The target is the bacterial phosphocarrier protein HPr.

Target sequence: MSHKQSELSKDVFIINELGLHARSAAKIAEIAVKARDQVWITKNNDETVDAKSIIDMLTLGCSKGTKITIEIESDSDIKIFNKIVHLVENGFGE

Starting nanobody, numbered sequentially along the chain: EVQLVESGGGVVQPGGSLRLSCAASGFTIGDHGAYWYRQAAGIERELIASIRSSGTIDYVDSVKGRFTISRDNSENTMYLQMNSLRAEDTGLYYCAKLVVIDYRPYTGSPHFKNVWGQGTLVTVSS

This is the structural model for those sequences.
Amino acid sequence: MSHKQSELSKDVFIINELGLHARSAAKIAEIAVKARDQVWITKNNDETVDAKSIIDMLTLGCSKGTKITIEIESDSDIKIFNKIVHLVENGFGE
Amino acid sequence: EVQLVESGGGVVQPGGSLRLSCAASGFTIGDHGAYWYRQAAGIERELIASIRSSGTIDYVDSVKGRFTISRDNSENTMYLQMNSLRAEDTGLYYCAKLVVIDYRPYTGSPHFKNVWGQGTLVTVSS
Repeated sequence: MSHKQSELSKDVFIINELGLHARSAAKIAEIAVKARDQVWITKNNDETVDAKSIIDMLTLGCSKGTKITIEIESDSDIKIFNKIVHLVENGFGE
Repeated sequence: EVQLVESGGGVVQPGGSLRLSCAASGFTIGDHGAYWYRQAAGIERELIASIRSSGTIDYVDSVKGRFTISRDNSENTMYLQMNSLRAEDTGLYYCAKLVVIDYRPYTGSPHFKNVWGQGTLVTVSS
């Protein structure tokens, strides 16, 4: 569960069985490409990649139970940020 | 060799102030995101403040209005000014920095890893 709350960054846990795989990464990228500035995803406070790139997200290897951080570069993208957070919190509808 | 070194920690009374420094070597502190984390005993490390390459700053609610993150690119150093310190702020304070480890060949999208300092201890007690 996420404990850290700020306007531009949130920690969330992967809860779906397949994790961050091709379909779930595509769902994130569909939303993220609408952002005006960068959207980042970090695995376990370690590796960070561009959330607009399906391939980059697959490279992270986020399985069920992995903590990821979703972060936006600019407050102009707060609506996009909230949509991505909601998608992940709901297990990508899977 | 990439390295982050924190300094400025110490013992201070409640209500006091401290200024932490994070000196970077082997890379530029102003490129991409830079962060302050803290870790109290028995708790996982928590993000408290960030500054992005654009200059955009974010804080968690527990420090907002009391802490100020800043960056001096000419000295390759990030700072955390901590005012109105409370006992709950006691902990080991780390800086972290996103460093590019690879770029996608055609898109230029960066792939980062965090570089961490060793931490500086802040104790808030009477």

Every structure and binding outcome here is computed rather than measured.

Is binding predicted to be tighter or looser after p.Phe112Tyr? Looser. In the starting design, our first parent, Phe112 of the binder's CDR3 loop rests against target Trp40 and Thr48, and its backbone hydrogen-bonds to that of Thr48. Tyrosine adds only a hydroxyl, yet the variant cannot be placed reliably on the target. That extra polar group may be awkward to accommodate in this parent.

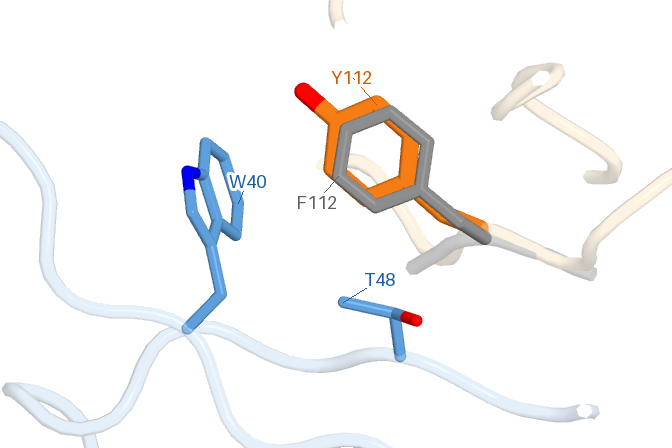
The p.Phe112Tyr swap beside target Trp40 and Thr48, with the old side chain in gray, the new one in orange and target residues in blue. Each close-up shows one of several predicted models, with close polar atoms joined by dashes; a bond that most other predictions lack is treated as absent in the text.

Is the interaction likely to be reinforced by p.His111Arg? No, likely undermined. Binder His111, also in CDR3, lies against target Val49, and with arginine there no dependable binding geometry emerges. A long, charged side chain may suit this spot less well than a compact ring.

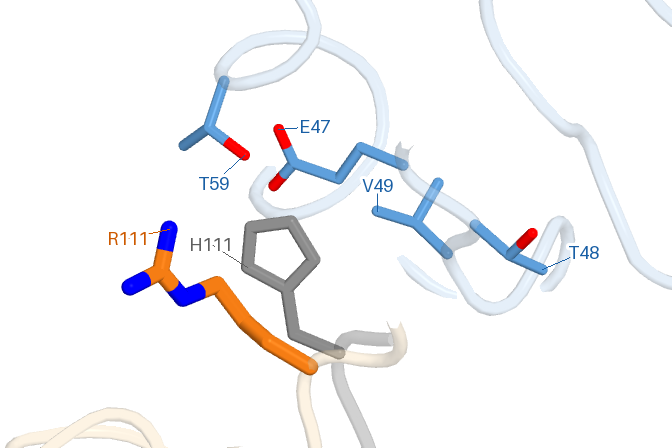
The p.His111Arg swap with target Glu47, Thr48, Val49 and Thr59.

How does p.Tyr59Leu compare with the parent? It probably matches it. Binder Tyr59 in CDR2 only grazes target Ser6, and leucine similarly brushes target Gln5. With so little contact either way, there seems to be little at stake, and the parent stays.

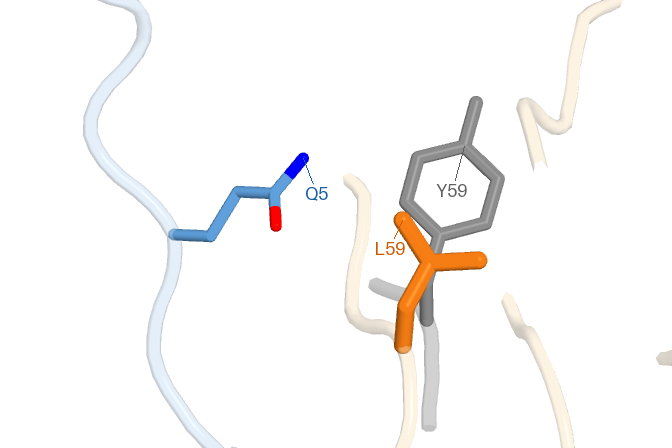
The p.Tyr59Leu swap near target Gln5.

What is the verdict on p.Tyr35Thr? Predicted to be detrimental. Tyr35 in the binder's CDR1 both leans on target Glu71 and hydrogen-bonds to it. The variant has no trustworthy placement, but a reasonable inference is that threonine, despite keeping a hydroxyl, is too short to do the same job.

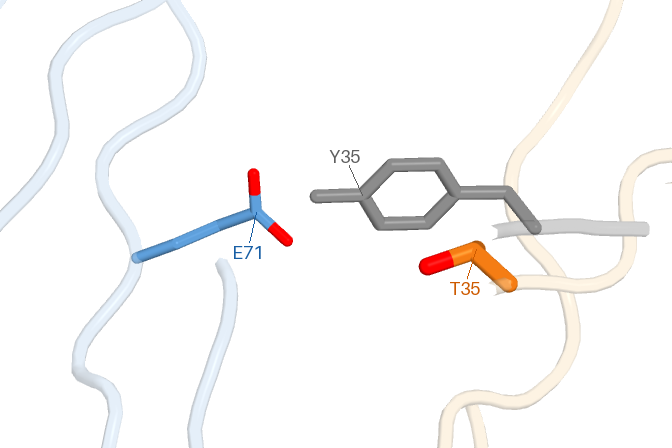
The p.Tyr35Thr swap beside target Glu71.

Should we expect tighter or looser binding after p.Ser54Asn/p.Asp58Trp/p.His111Lys? Looser. In the parent, binder Ser54 hydrogen-bonds to target Glu73, and binder His111 touches target Val49. Binder Asp58 sits against target Leu8, with hydrogen bonds to that residue's backbone and to target Ser6. Bulky tryptophan is unlikely to reproduce those bonds, but the variant's geometry is uncertain and no single swap can be blamed.

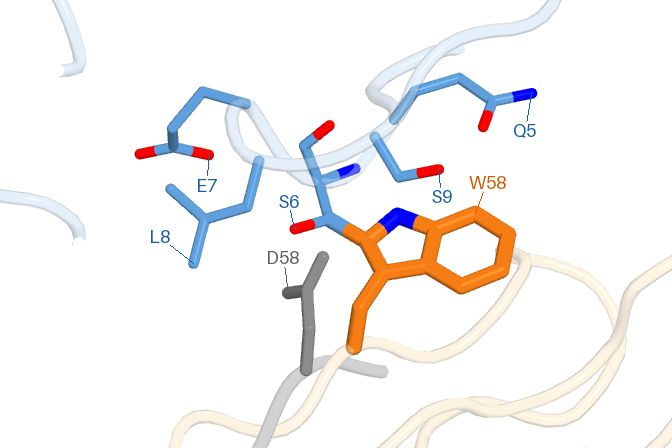
The p.Asp58Trp swap alongside target residues Gln5 through Ser9.

Is p.Gly33Ile likely to strengthen the interaction? Yes, it likely does. Gly33 in the binder's CDR1 makes no lasting contact, whereas isoleucine reaches target Trp40. Covering part of that aromatic ring with a hydrophobic side chain plausibly explains the gain.

Elsewhere, binder His111 gains a hydrogen bond to target Glu47. The binder also gives up the packing of its Arg52 on target Glu71 and its Pro110 on target Trp40, along with the hydrogen bond from its Ser109 to target Asp50. This variant becomes the parent.

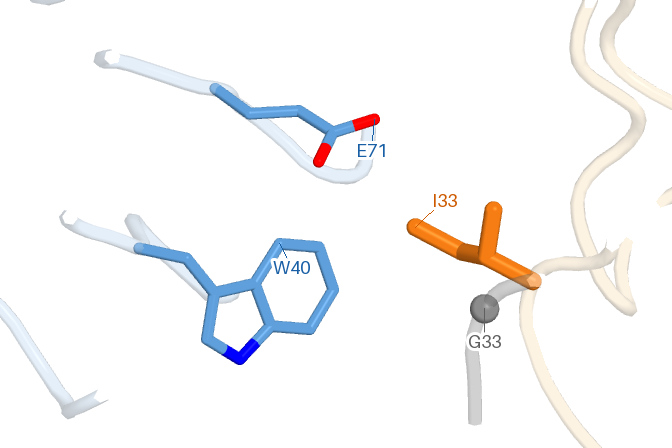
The p.Gly33Ile swap with target Trp40 and Glu71.

How does p.Ser109Tyr measure up to the new parent? It is probably on a par. Binder Ser109 in CDR3 now just skims target Asp56, while tyrosine settles against target Asp50 and Ser53. The added contact brings no clear predicted benefit, so serine stays.

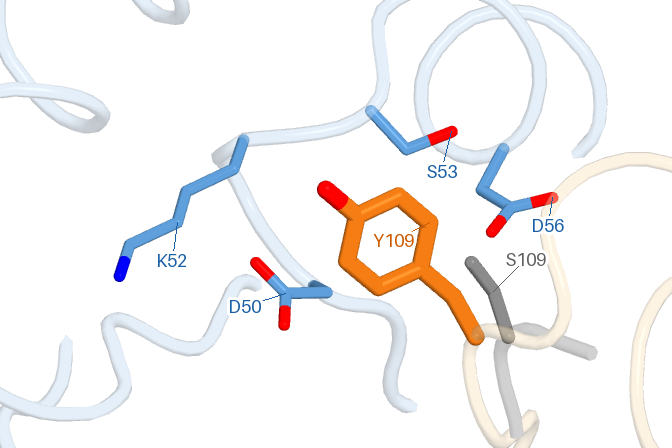
The p.Ser109Tyr swap among target Asp50, Lys52, Ser53 and Asp56.

What is the call on p.Pro110Tyr? Neutral, by prediction. Binder Pro110 has only a glancing contact with target Thr48, and tyrosine does no more with target Asp56. Binder Lys64 loses its salt bridge to target Glu7, and binder Arg104 loses its salt bridge to target Asp56 and hydrogen bond to target Thr59. Those links may contribute little overall. The swap is not kept.

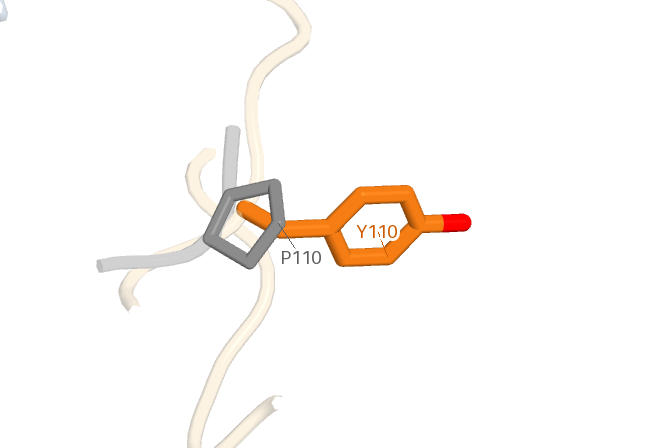
The p.Pro110Tyr swap, with no target residue close enough to be drawn.

Does modelled binding get tighter or looser with p.Asp102Trp? Much tighter. Neither residue at this CDR3 position holds a steady contact with the target, so direct contacts do not explain the result. Nearby, though, binder Arg104 now packs against target Ile55, and binder His111 both touches and hydrogen-bonds to target Asp56. Tryptophan may favor a better loop shape, or removing a negative charge may ease the approach to an acidic surface. The swap joins Ile33 in the parent.

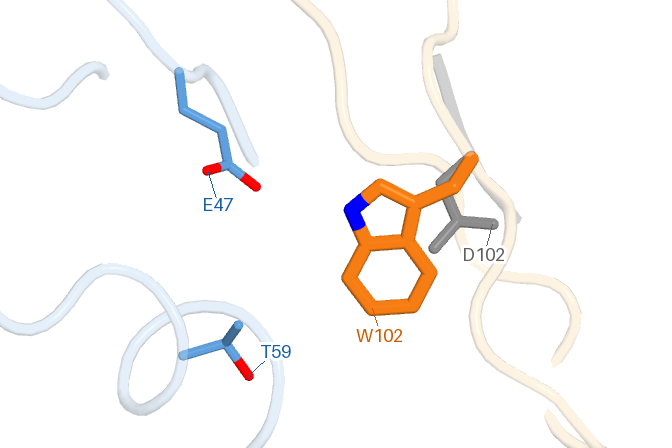
The p.Asp102Trp swap with target Glu47 and Thr59.

Is the interaction likely to be reinforced by p.Ser53Asp/p.Leu98Phe/p.Lys113Ser? No, likely badly undermined. In the parent, binder Ser53 brushes target Glu73, binder Leu98 rests on target Thr48, and binder Lys113 forms a salt bridge with target Asp46. The variant finds no convincing fit. Charge repulsion, crowding and a lost salt bridge are all possible causes, and they cannot be separated here.

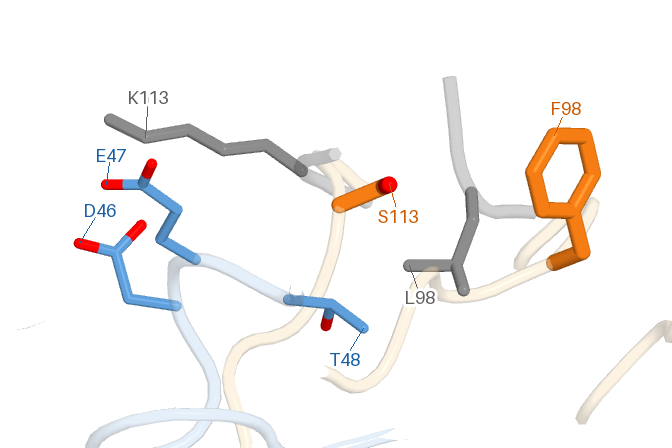
The p.Leu98Phe/p.Lys113Ser swaps laid onto the parent's pose, near target Asp46, Glu47 and Thr48.

How does p.Ile33Val fare against the parent? It probably falls far short. In the current parent, binder Ile33 lies against target Glu73, while valine, one carbon smaller, scarcely reaches target Glu71. The position seems to need isoleucine's length. New packing of binder Glu46 on target Lys4 and a backbone hydrogen bond between binder Asn114 and target Asp46 do not compensate.

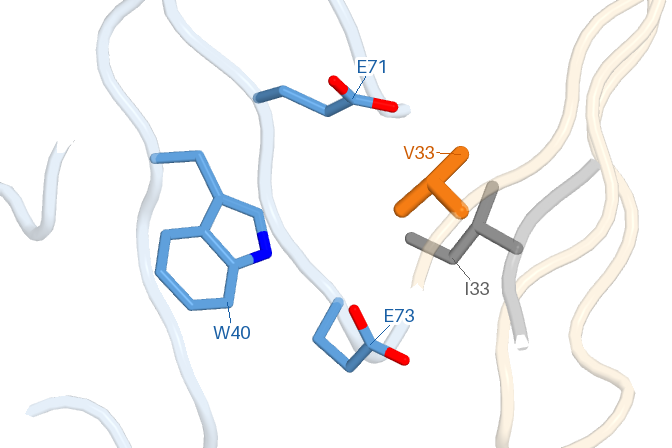
The p.Ile33Val swap with target Trp40, Glu71 and Glu73.

What is the verdict on p.Tyr35Arg? Expected to be detrimental. Arginine forms a salt bridge with target Glu71, replacing tyrosine's hydrogen bond and packing. The variant trails even with added contacts from binder Ile33, Pro110 and Asn114. Together with the threonine result, this suggests that the site prefers a ring carrying a hydroxyl to either a short polar group or a complementary charge.

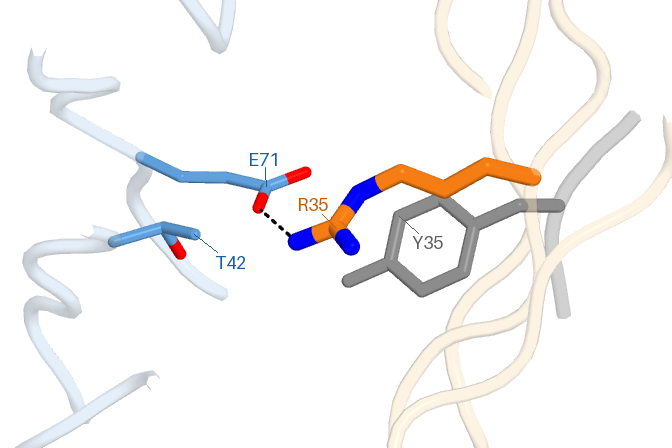
The p.Tyr35Arg swap beside target Thr42 and Glu71.

Is tighter or looser binding predicted for p.His32Phe/p.Arg104Asn/p.Phe112Tyr? Tighter. Binder position 32 has no persistent target contact before or after. Binder Asn104 hydrogen-bonds to and nestles against target Asp56, replacing arginine's salt bridge there and its contacts with target Ile55 and Thr59. Binder Tyr112 keeps the packing and backbone bond with target Thr48 but leaves target Trp40, which binder Ile33 now touches again. Binder Thr107 also gains packing on target Ile55 and a hydrogen bond to Asp56.

On its own, p.Phe112Tyr was unfavorable in the starting design, so either its surroundings now suit it or the other swaps outweigh its cost. None can be credited individually, and all three pass into the parent.

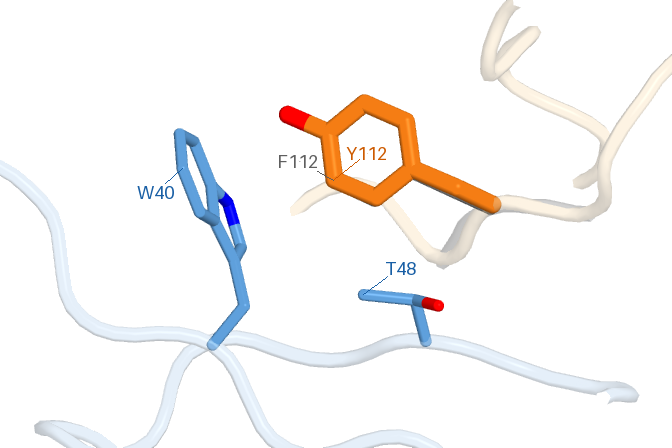
The p.Phe112Tyr swap from this combination, with target Trp40 and Thr48.

Is p.Ser109His likely to reinforce the interaction? No, it likely leaves it as is. Binder Ser109 hydrogen-bonds to target Asp56 in this parent. Histidine bonds to target Asp50 instead and rests against it and target Ser53, while binder Glu46 gains a salt bridge to target Lys4. One set of contacts appears about as useful as the other, and serine is retained.

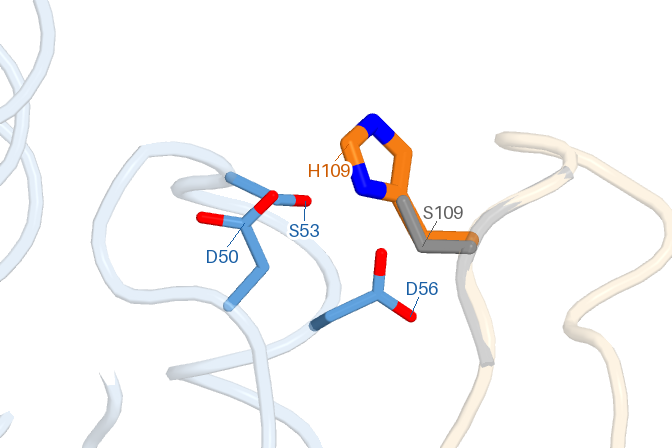
The p.Ser109His swap with target Asp50, Ser53 and Asp56.

How does p.Arg52Trp/p.Thr56Lys/p.Tyr112Thr compare with the parent? It probably underperforms by a wide margin. Binder Arg52 in CDR2 is richly connected: it forms a salt bridge with target Glu71, hydrogen-bonds to the backbone of target Ile72 and Glu73, and lies against target Leu8 and Glu73. Binder Thr56 only skirts target Leu8 and Asp75, while binder Tyr112 sits on target Thr48. The variant has no reliable bound arrangement. Losing arginine's network is a plausible cause, though the other swaps may contribute.

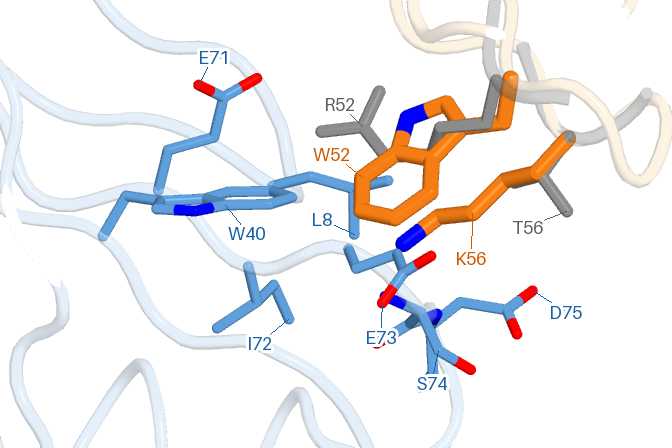
The p.Arg52Trp/p.Thr56Lys swaps laid onto the parent's pose, with target residues including Leu8, Glu71, Glu73 and Asp75.

What is the call on p.Arg52Lys/p.Asp58Ile/p.Tyr112Arg? Predicted to be strongly detrimental. The variant cannot be positioned with confidence, so any explanation is an inference. On the binder, Lys52 keeps the charge but lacks arginine's broad hydrogen-bonding head, the Ile58 side chain cannot bond to the backbone of target Leu8, and Arg112 removes the ring beside target Thr48. Any or all of these could matter.

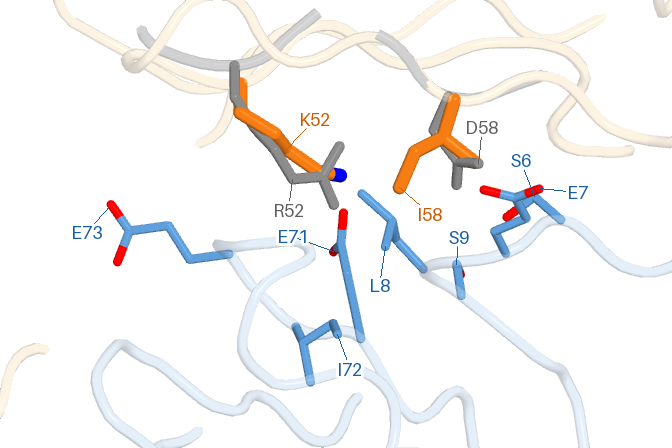
The p.Arg52Lys/p.Asp58Ile swaps laid onto the parent's pose, with target residues including Leu8, Glu71, Ile72 and Glu73.

Should we expect tighter or looser binding from p.His111Arg in the current parent? Looser. Binder His111 now hydrogen-bonds to target Glu47 and Asp56 and sits against both, as well as target Val49. Arginine makes a salt bridge with Glu47 and a hydrogen bond to target Thr59, but lets go of Asp56.

Binder Ile101 and Lys113 pick up contact with target Glu47, while binder Ile33 loses its packing on target Trp40 and binder Thr107 its packing on target Ile55 and Asp56. As before, histidine's compact shape seems the better fit.

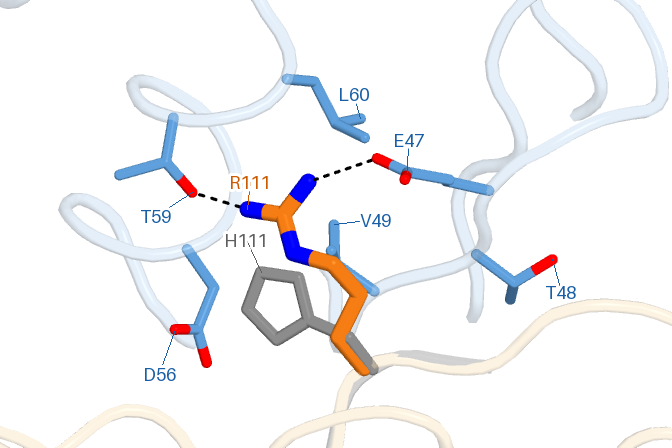
The p.His111Arg swap with target residues including Glu47, Val49, Asp56 and Thr59.

Is the interaction likely to be strengthened by p.Lys113Asn? No, likely greatly weakened. Binder Lys113 lies along target Asp46 and pairs with its charge, whereas the shorter, neutral asparagine hardly meets target Asp46 or Glu47. The binder shifts on the target, and its framework residue Glu44 loses a salt bridge with target Lys67. This suggests that lysine helps anchor the whole arrangement.

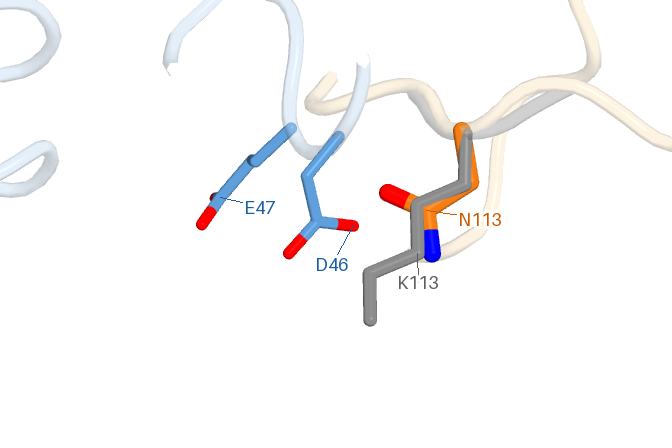
The p.Lys113Asn swap beside target Asp46 and Glu47.

How does p.Asn104Asp/p.Thr107Tyr/p.Lys113Phe stand against the parent? It probably does far worse, and no credible complex emerges. Binder Asp104 would put a negative charge where asparagine bonded to target Asp56. Binder Tyr107 might crowd target Ile55 and Asp56, where threonine fitted, and binder Phe113 cannot form the salt bridge to target Asp46. That loss echoes p.Lys113Asn, but each swap's share is unknown.

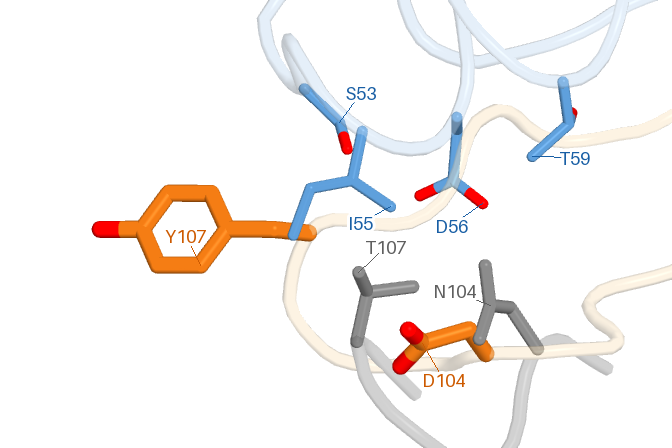
The p.Asn104Asp/p.Thr107Tyr swaps laid onto the parent's pose, with target Ser53, Ile55, Asp56 and Thr59.

The best design in the series carries p.His32Phe/p.Gly33Ile/p.Asp102Trp/p.Arg104Asn/p.Phe112Tyr. It is predicted to bind far better than the start, with a confidently modelled interface.

Its sequence: EVQLVESGGGVVQPGGSLRLSCAASGFTIGDFIAYWYRQAAGIERELIASIRSSGTIDYVDSVKGRFTISRDNSENTMYLQMNSLRAEDTGLYYCAKLVVIWYNPYTGSPHYKNVWGQGTLVTVSS

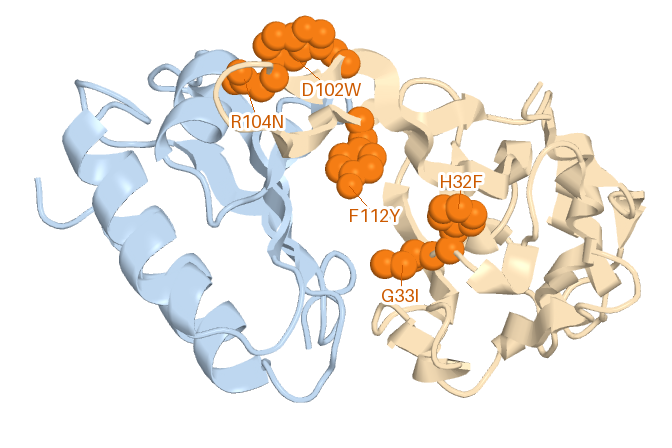
The whole final complex, with the target in pale blue, the binder in pale orange and side chains that differ from the start as orange spheres.

So what does HPr want from a binder? On this largely acidic surface, the predictions favor well-placed positive charges and hydrogen bonds. Binder Arg52 engages target Glu71 and the neighboring backbone, binder Tyr35 offers Glu71 a ring and a hydroxyl, and binder Lys113 pairs with target Asp46. Around target Asp56, the favored design gathers modestly sized polar side chains from CDR3: Asn104, Thr107, Ser109 and His111. It also keeps binder Asp58 against target Leu8 and binder Glu44 paired with target Lys67.

For packing, the predictions favor isoleucine at binder position 33, near target Trp40, over glycine or valine. Binder Leu98 and an aromatic residue at 112 cover target Thr48, with the choice of phenylalanine or tyrosine possibly depending on context. Tryptophan is strongly preferred to aspartate at binder position 102, apparently for indirect reasons.

The predictions argue against shortening binder Ile33 or Tyr35, removing the charge of binder Lys113 and, less certainly, replacing binder Arg52 or Asp58, which changed only in combinations. They also discourage adding positive charge simply because the target is acidic, since arginine at binder position 35 or 111 can make a salt bridge and still be expected to bind less well. Binder positions 59, 109 and 110 tolerate the swaps tried, with no predicted gain.